Binding a hydrophobic patch with a charged rim on a PIN domain

A binder at this site has to cover hydrophobic side chains on several helices while accommodating the lysines, arginine and carboxylates around them. The target is a PIN domain-containing protein from the TACK group, and the binder is a helical minibinder of 68 residues. All structures and outcomes here are predicted, and none is measured.

Target sequence: MPKITFIDSNVFIYVMLKDPSYGHVALDILTRFERGEEVGIISTLVLSQVFAHLARKKKWSAMDKFFEYIEGIPIRVIETTLKDFRRAKELKKKLNLPWRLWDDLIIVSQMERLNIKKIYSNDVDFDAISDVERVFR

Starting binder: QDEEDREFHREMRERRAKGEKVSPLYILLEAFDADSPDESGLSPEEREADRAFRRRFRKQVRELLAEQ

Predicted structure:
């Protein structure tokens, strides 16, 4: 069975922005999902982060196209739950992490309950969390 | 380079109009560009980086479509 990998919002954003530093890596990552070489998961938190970015750039019509994109690749979208928030709060306290990592902690709580250890992300803050393998290649 | 990019996008629009599948990656890039493809204010370095990304992107999409 292919391993299931969580995908952080920055991967999608780098491709959409054509990021000069990170866009090529993010493109390679998403190409593997499009080929069906990997199966992925995002949550509604990740979806919200992408949409917030589109809104800040005033890309209002792009949200429907992002849904169309997700439908075309082997990525499952999971709900973000109140239990995810409660667990993230526990993790923040346990690991003594700053509030700026709050969204990362929610993602980690989701990965934990799904028994997913690997995430594609350029956010090095995930490296502070020992049960998480961050990959950006 | 700009003409190659315009031809690529025309090709993709034609495929969509005929009901043919296009690469999900094309849809992702189109999602961001559709409302405001504004290149004004880019430095020469930023323009070159943009062209380089678009070349790689077109190549990748064409490879994916050929694999279908």
């Amino acid at each position: 069975m292919p391993k299931i990998t969580f995908i952080d919002s920055n991967v999608f954003i780098y491709v959409m922005l054509k990021d000069p530093s990170y866009g090529h890596v993010a493109l390679d990552i998403l190409t593997r999902f499009e080929r069906g070489e990997e199966v992925g998961i995002i949550s509604t938190l990740v979806l919200s982060q992408v949409f917030a970015h589109l809104a800040r750039k005033k890309k209002w019509s792009a949200m429907d196209k992002f849904f169309e994109y997700i439908e075309g690749i082997p990525i499952r979208v999971i709900e973000t739950t109140l239990k995810d928030f409660r667990r993230a709060k526990e993790l923040k306290k346990k690991l003594n992490l700053p509030w700026r990592l709050w969204d990362d902690l929610i993602i980690v709580s989701q990965m934990e309950r799904l028994n997913i250890k690997k995430i594609y992300s350029n956010d090095v803050d995930f490296d502070a969390i020992s049960d998480v393998e961050r990959v950006f290649r | 380079q700009d003409e190659e990019d315009r031809e690529f996008h025309r090709e993709m629009r034609e495929r969509r109009a005929k009901g043919e599948k296009v690469s999900p990656l094309y849809i992702l890039l189109e999602a961001f560009d559709a409302d405001s493809p504004d290149e004004s204010g880019l430095s020469p370095e930023e323009r070159e980086a943009d062209r380089a990304f678009r070349r790689r992107f077109r190549k990748q999409v064409r490879e994916l479509l050929a694999e279908q």

At the start, the binder's second helix lays Pro24, Leu25, Leu28 and Phe32 across a surface that includes target Met16, Leu27, Phe66 and Tyr69. Its third helix runs past target His24, Asp28 and Arg35. Each mutant is made from, and compared with, the best binder so far, called the working design.

The first mutant, E30W with F32Y, is predicted to be beneficial. Binder position 30 gives up a salt bridge to target Lys65, and the tryptophan finds no lasting partner. Tyr32 keeps the phenylalanine's contacts with target Met16, Leu54 and Lys59, trading Leu17 and Lys57 for Ala62. The contacts do not explain the gain, and both changes enter the working design.

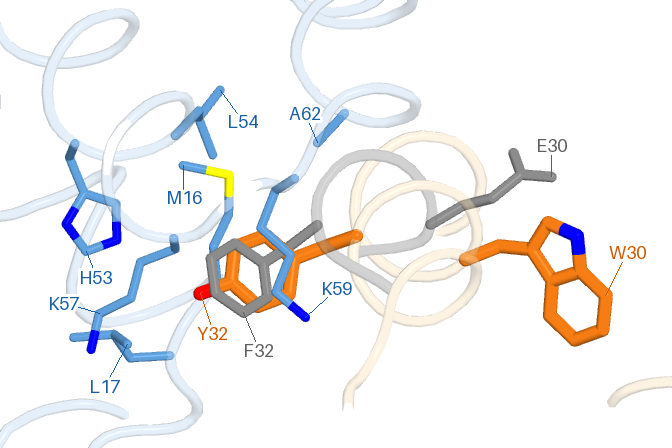
F32Y and E30W near target Met16, Leu54 and Lys59, with old side chains gray, new ones orange and target residues blue. The close-ups each come from a single predicted structure, whose polar contacts are dashed; only those that persist from model to model count as bonds in the text.

A49H with R56S comes out behind in the prediction. Binder His49 settles against target Pro20. Ser56 hydrogen-bonds to target His24 but is too short to replace the arginine's salt bridge to Asp28, a plausible cost.

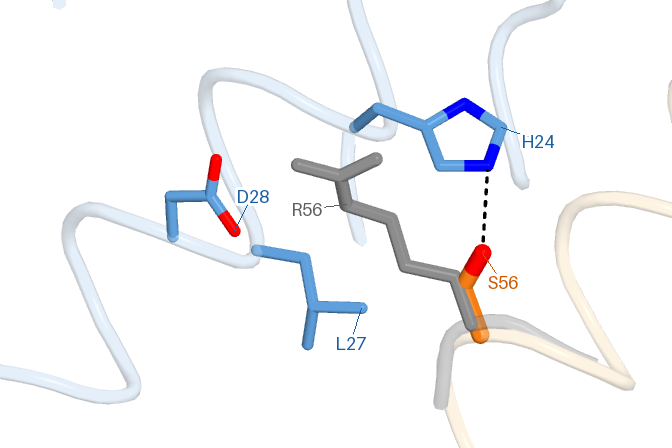
R56S beside target His24, Leu27 and Asp28.

Combining D35E, P37I and E67D is predicted to be deleterious. Binder Asp35 hydrogen-bonds to the backbone of target Trp60 and Ser61 and to the serine hydroxyl, whereas the longer glutamate holds none of these. Ile37 makes no stable contact, and the shorter Asp67 loses the salt bridge to target Arg35. Both carboxylates keep their charge, which suggests that reach matters.

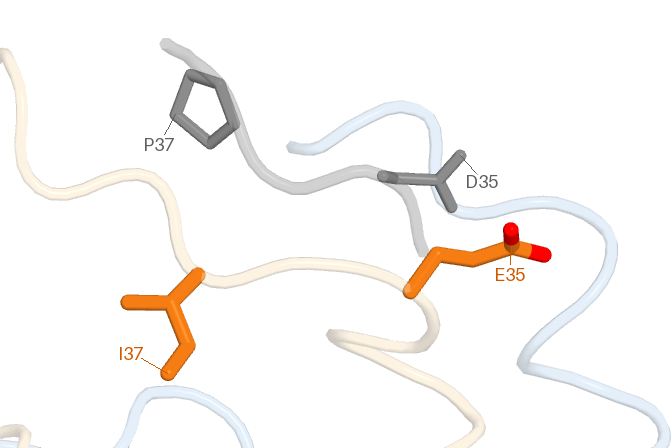
D35E and P37I, with the old binder laid onto the new pose.

With S23N and D50S, predicted binding is much weaker. Binder Asn23 hydrogen-bonds to target Glu34 as the serine does, and position 50 is marginal before and after. Farther off, binder Tyr32 and Asp35 lose hydrogen bonds to the backbone of target Lys59 and Trp60, so the harm may be indirect.

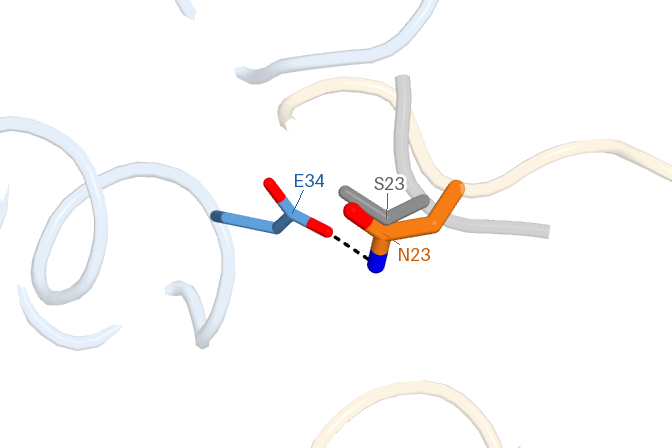
S23N next to target Glu34.

F53L paired with E67A falls far behind in the prediction. Binder Phe53 spreads over target Val15, Lys18, Gly23 and Leu27, while leucine reaches only Lys18 and His24. Ala67 cannot pair with target Arg35. Either the reduced cover or the lost salt bridge could be responsible.

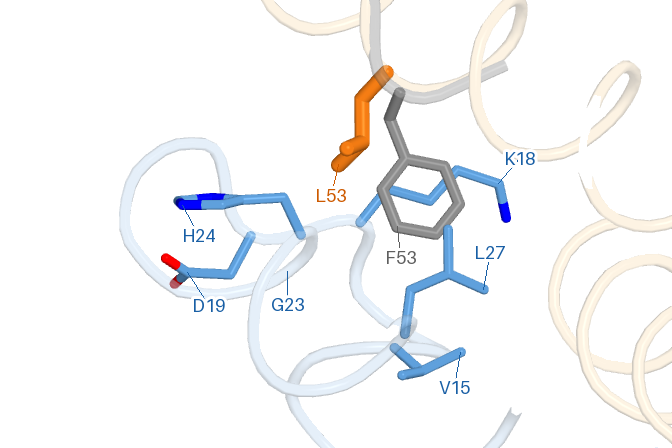
F53L among target Val15, Lys18, Gly23, His24 and Leu27.

Y32P with S36D is predicted to be strongly deleterious, and the binder can no longer be placed reliably. Proline removes the ring that lies on target Met16 and Leu54 and probably distorts the second helix. Asp36 replaces a binder serine that only grazes target Lys59.

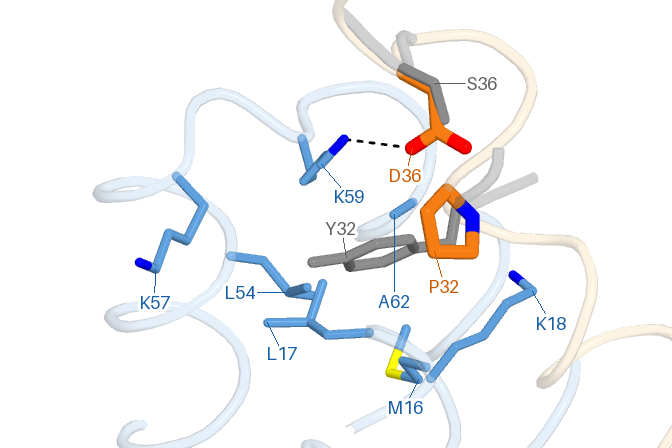
Y32P and S36D near target Met16, Leu54 and Lys59.

For S23N with L64H, predicted binding is weaker. This time binder Asn23 loses the hydrogen bond to target Glu34. His64 rests on target Glu34 and Arg35 as the leucine does, but nearby binder Glu67 loses its salt bridge to Arg35. Both polar losses may contribute.

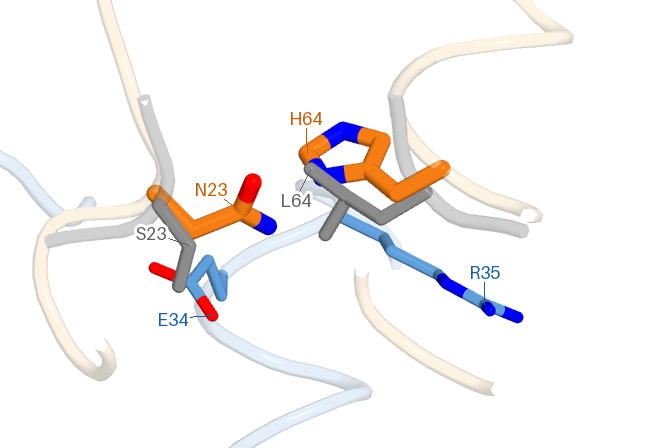
L64H and S23N beside target Glu34 and Arg35.

A31P and F53W together come out far behind in the prediction. Binder Trp53 keeps the phenylalanine's partners. Pro31 shifts from target Lys65 to Ala62, and its neighbor Tyr32 loses target Leu54 and the hydrogen bond to Lys59. Proline strain in the helix is the likelier cause, though the tryptophan is not tested alone.

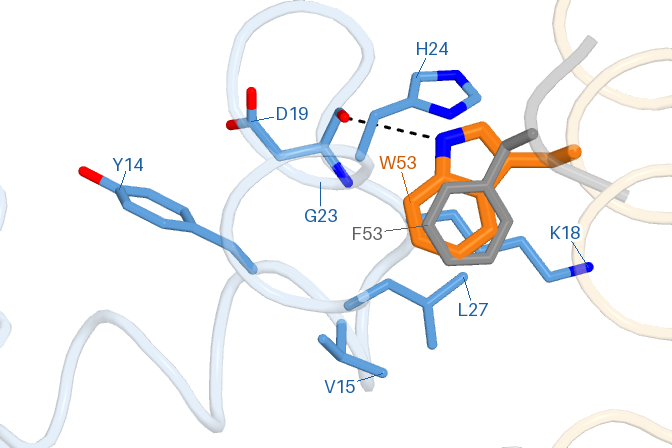
F53W among target Val15, Lys18, Gly23 and Leu27.

P24T with A31I makes predicted binding much weaker. Binder Thr24 adds hydrogen bonds to target Glu34, and Ile31 extends beyond target Lys65 to Met16, Ala62 and Phe66. Meanwhile binder Asp35 lets go of the backbone of target Trp60 and Ser61. A branched side chain at 31 may displace the adjoining loop despite its own added contacts.

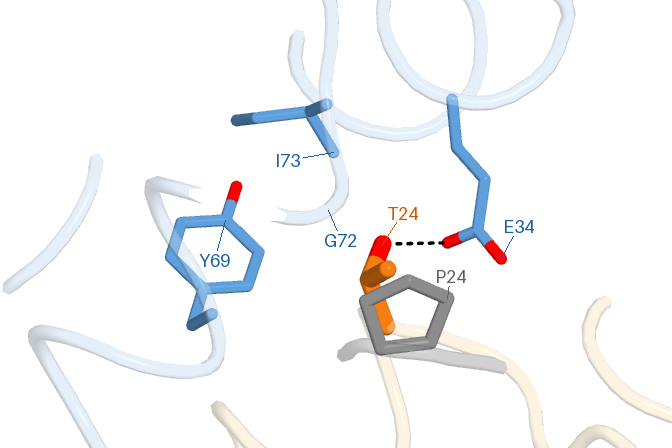
P24T by target Glu34, Tyr69, Gly72 and Ile73.

The mutant carrying Y32F, A49E and F53P is predicted to be strongly deleterious. Binder Phe32 regains target Leu17 and Lys57 without the hydrogen bond to Lys59, and Glu49 has no regular partner. Pro53 leaves the phenylalanine's site for target Pro20, and binder Arg56 loses target Asp28. Disruption of the third helix could account for much of this.

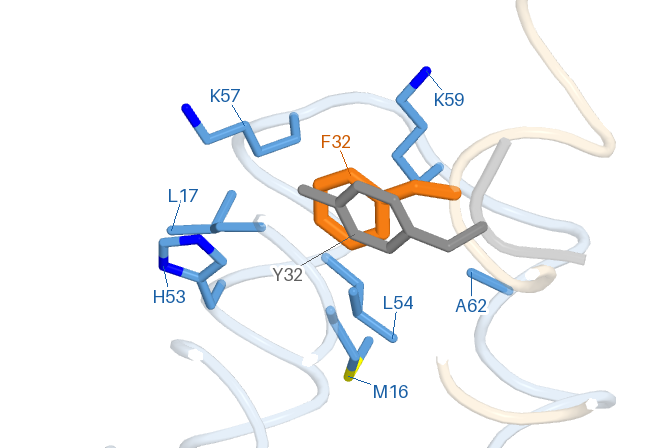
Y32F near target Met16, Leu17, Leu54 and Lys57.

Predicted binding is much weaker with Y32Q and R56M. Binder Gln32 touches target Met16 and hydrogen-bonds to its backbone, but abandons Leu54, Lys59 and Ala62. Met56 lies on target His24 and Leu27 with no polar group to offer Asp28. Each change removes something potentially useful.

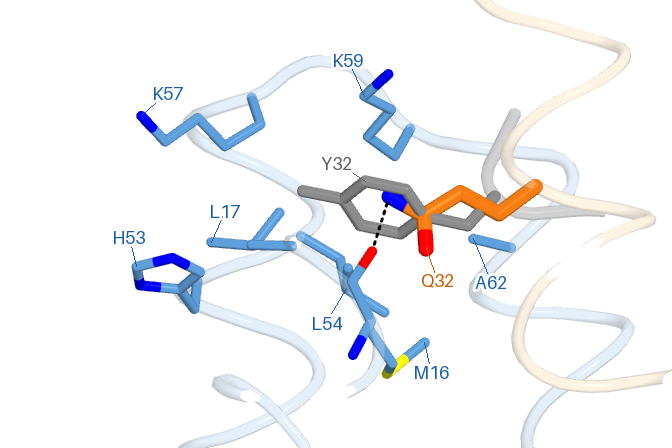
Y32Q beside target Met16, Leu54, Lys59 and Ala62.

P24Y with Y32Q also lands far behind in the prediction. Binder Tyr24 keeps the proline's partners and adds hydrogen bonds to target Glu34 and Gly72, although binder Ser23 loses its bond to Glu34. Gln32 again holds only target Met16. Its presence in both mutants suggests that a flexible amide is a poor substitute for the ring.

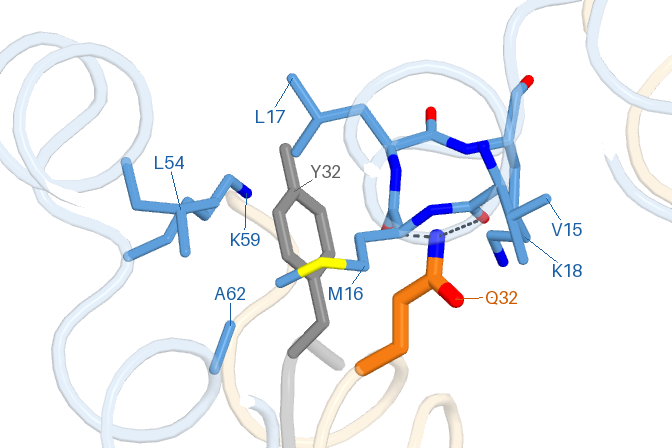
Y32Q near target Met16, Leu54 and Lys59.

S23H, R54Y and E63A together are predicted to be strongly deleterious, with no dependable placement of the binder. The changes remove a serine bonded to target Glu34, an arginine close to the like charge of target Lys18, and a glutamate at the fringe of target Arg35. The cause cannot be read from contacts.

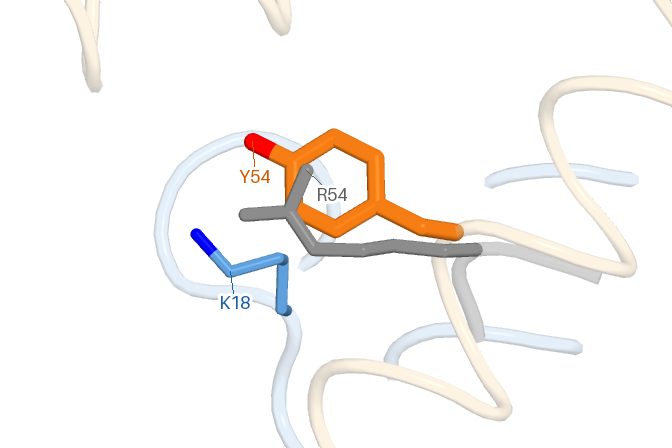
R54Y next to target Lys18.

L28F with Q60A comes out behind in the prediction. Binder Phe28 keeps the leucine's contacts with target Met16, Phe66 and Tyr69 and adds Ala62 and Lys65. Ala60 loses the glutamine's hydrogen bond to target Thr31. Crowding at 28 and the missing bond are both possible reasons.

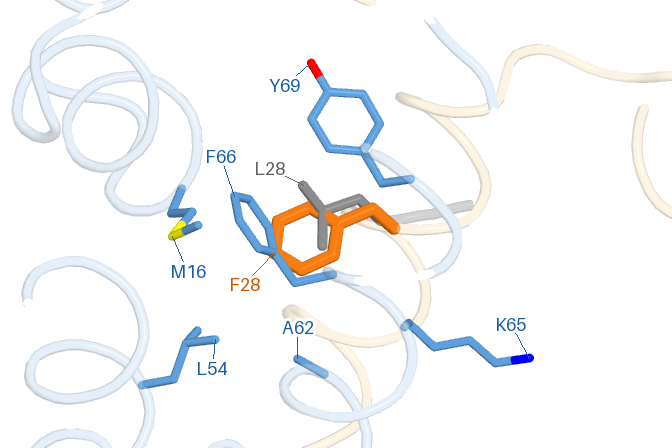
L28F among target Met16, Ala62, Lys65, Phe66 and Tyr69.

P24W with E67L is predicted to be neutral, and the working design stays as it is. Binder Trp24 covers the proline's site, reaches target Glu68 and hydrogen-bonds to Glu34 and the Gly72 backbone. Leu67 forfeits the salt bridge to target Arg35. A gain and a loss may be cancelling.

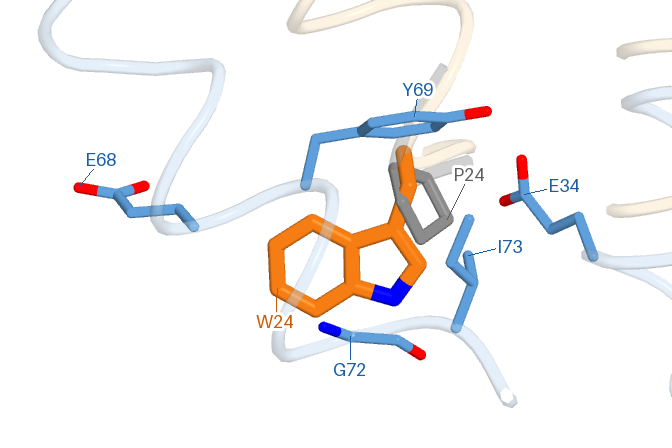
P24W against target Glu34, Glu68, Tyr69, Gly72 and Ile73.

A52D with R56Y comes out ahead in the prediction, and both changes are carried forward. Binder Asp52 hydrogen-bonds to target His24, where alanine has no steady contact. Tyr56 lies along target His24, Leu27 and Asp28 and replaces the salt bridge to Asp28 with a hydrogen bond. Unlike serine or methionine, it supplies both a broad surface and a donor that reaches the carboxylate, which may explain its part in the gain.

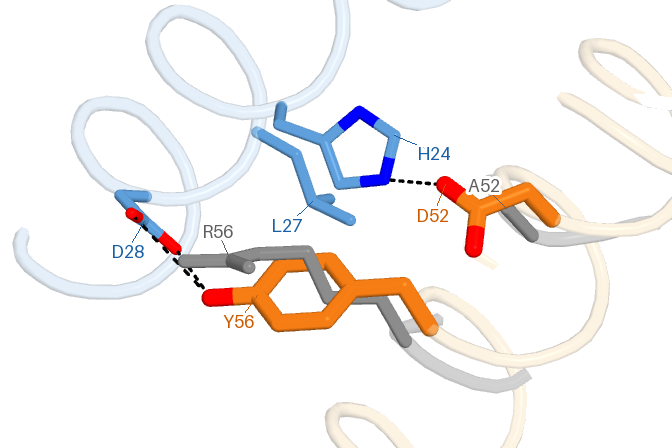
R56Y and A52D beside target His24, Leu27 and Asp28.

With P24H, L29M and Q60K, predicted binding is stronger, and all three join the working design. Binder His24 keeps the proline's partners, hydrogen-bonds to the target Gly72 backbone, and offers target Glu34 a backbone NH that proline lacks. Tyrosine and tryptophan make the same bonds in mutants that do not improve, so these bonds guarantee nothing. Binder Met29 adds target Lys18 to Val15 and Met16. Binder Lys60 stays on target Leu27 and forms a salt bridge to Asp28, despite the nearby charge of Arg35. No single change can be credited.

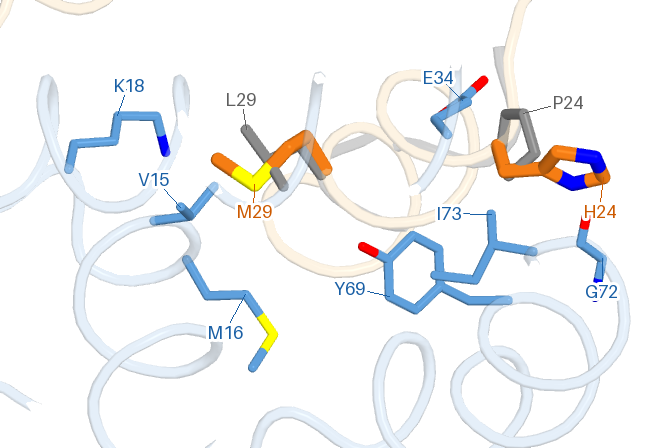
P24H and L29M with target Val15, Met16, Lys18, Glu34, Tyr69 and Gly72.

The combination of E7A, S36G and E39P is predicted to be neutral and is not kept. Binder positions 7 and 39 stay clear of the target. Gly36 gains a backbone hydrogen bond to target Lys59 as binder Asp35 loses one, apparently an even exchange.

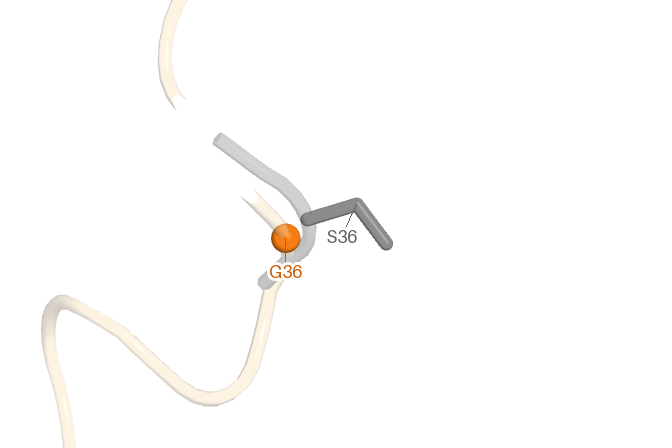
S36G in the binder's loop.

G41D with L65I is predicted to be deleterious. Neither binder position holds onto the target before or after, and binder Ser36 even gains a hydrogen bond to target Lys59. The interface offers no explanation, and the cost may lie in the binder's own fold.

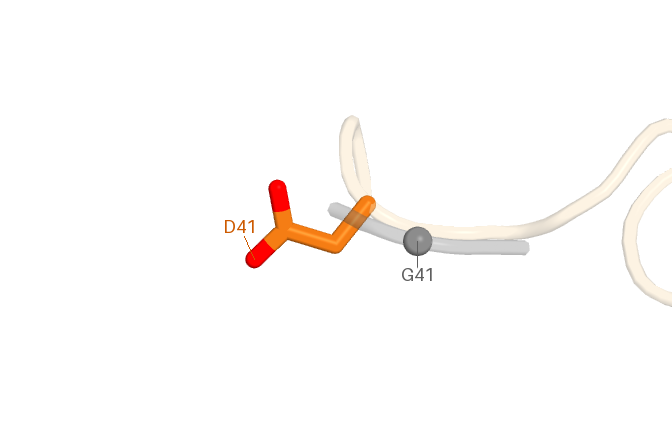
G41D in the binder's loop.

The best design carries P24H, L29M, E30W, F32Y, A52D, R56Y and Q60K. It comes out far ahead of the start in the prediction, with a confidently modelled interface.

Final binder: QDEEDREFHREMRERRAKGEKVSHLYILMWAYDADSPDESGLSPEEREADRDFRRYFRKKVRELLAEQ

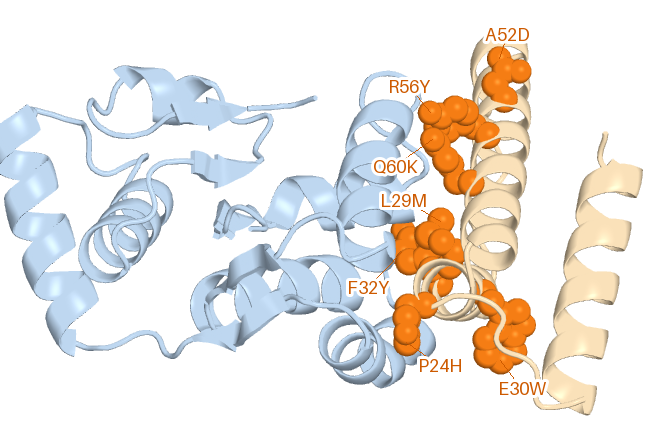
The final complex, with the target pale blue, the binder pale orange and the side chains that differ from the start as orange spheres.

The predictions favor a hydrophobic center built from binder Leu25, Leu28 and Met29, with aromatic rings at 32, over target Met16 and Leu54, and at 53, over target Val15 and Gly23. Binder position 24 accommodates a histidine that lies on target Tyr69 and bonds to Glu34 and Gly72. At the rim, they favor polar groups of the right length: binder Ser23, Asp35 against the backbone of target Trp60 and Ser61, Tyr56 and Lys60 toward target Asp28, and Glu67 toward target Arg35.

Because the changes come in groups, the warnings are inferences. The predictions disfavor proline at binder positions 31, 32 and 53, anything bulkier than alanine at 31, loss of the ring at 32 or 53, and leaving target Asp28 without a polar partner. Extra contacts alone are a poor guide, especially when the binder's loop loses its hydrogen bonds to the target backbone.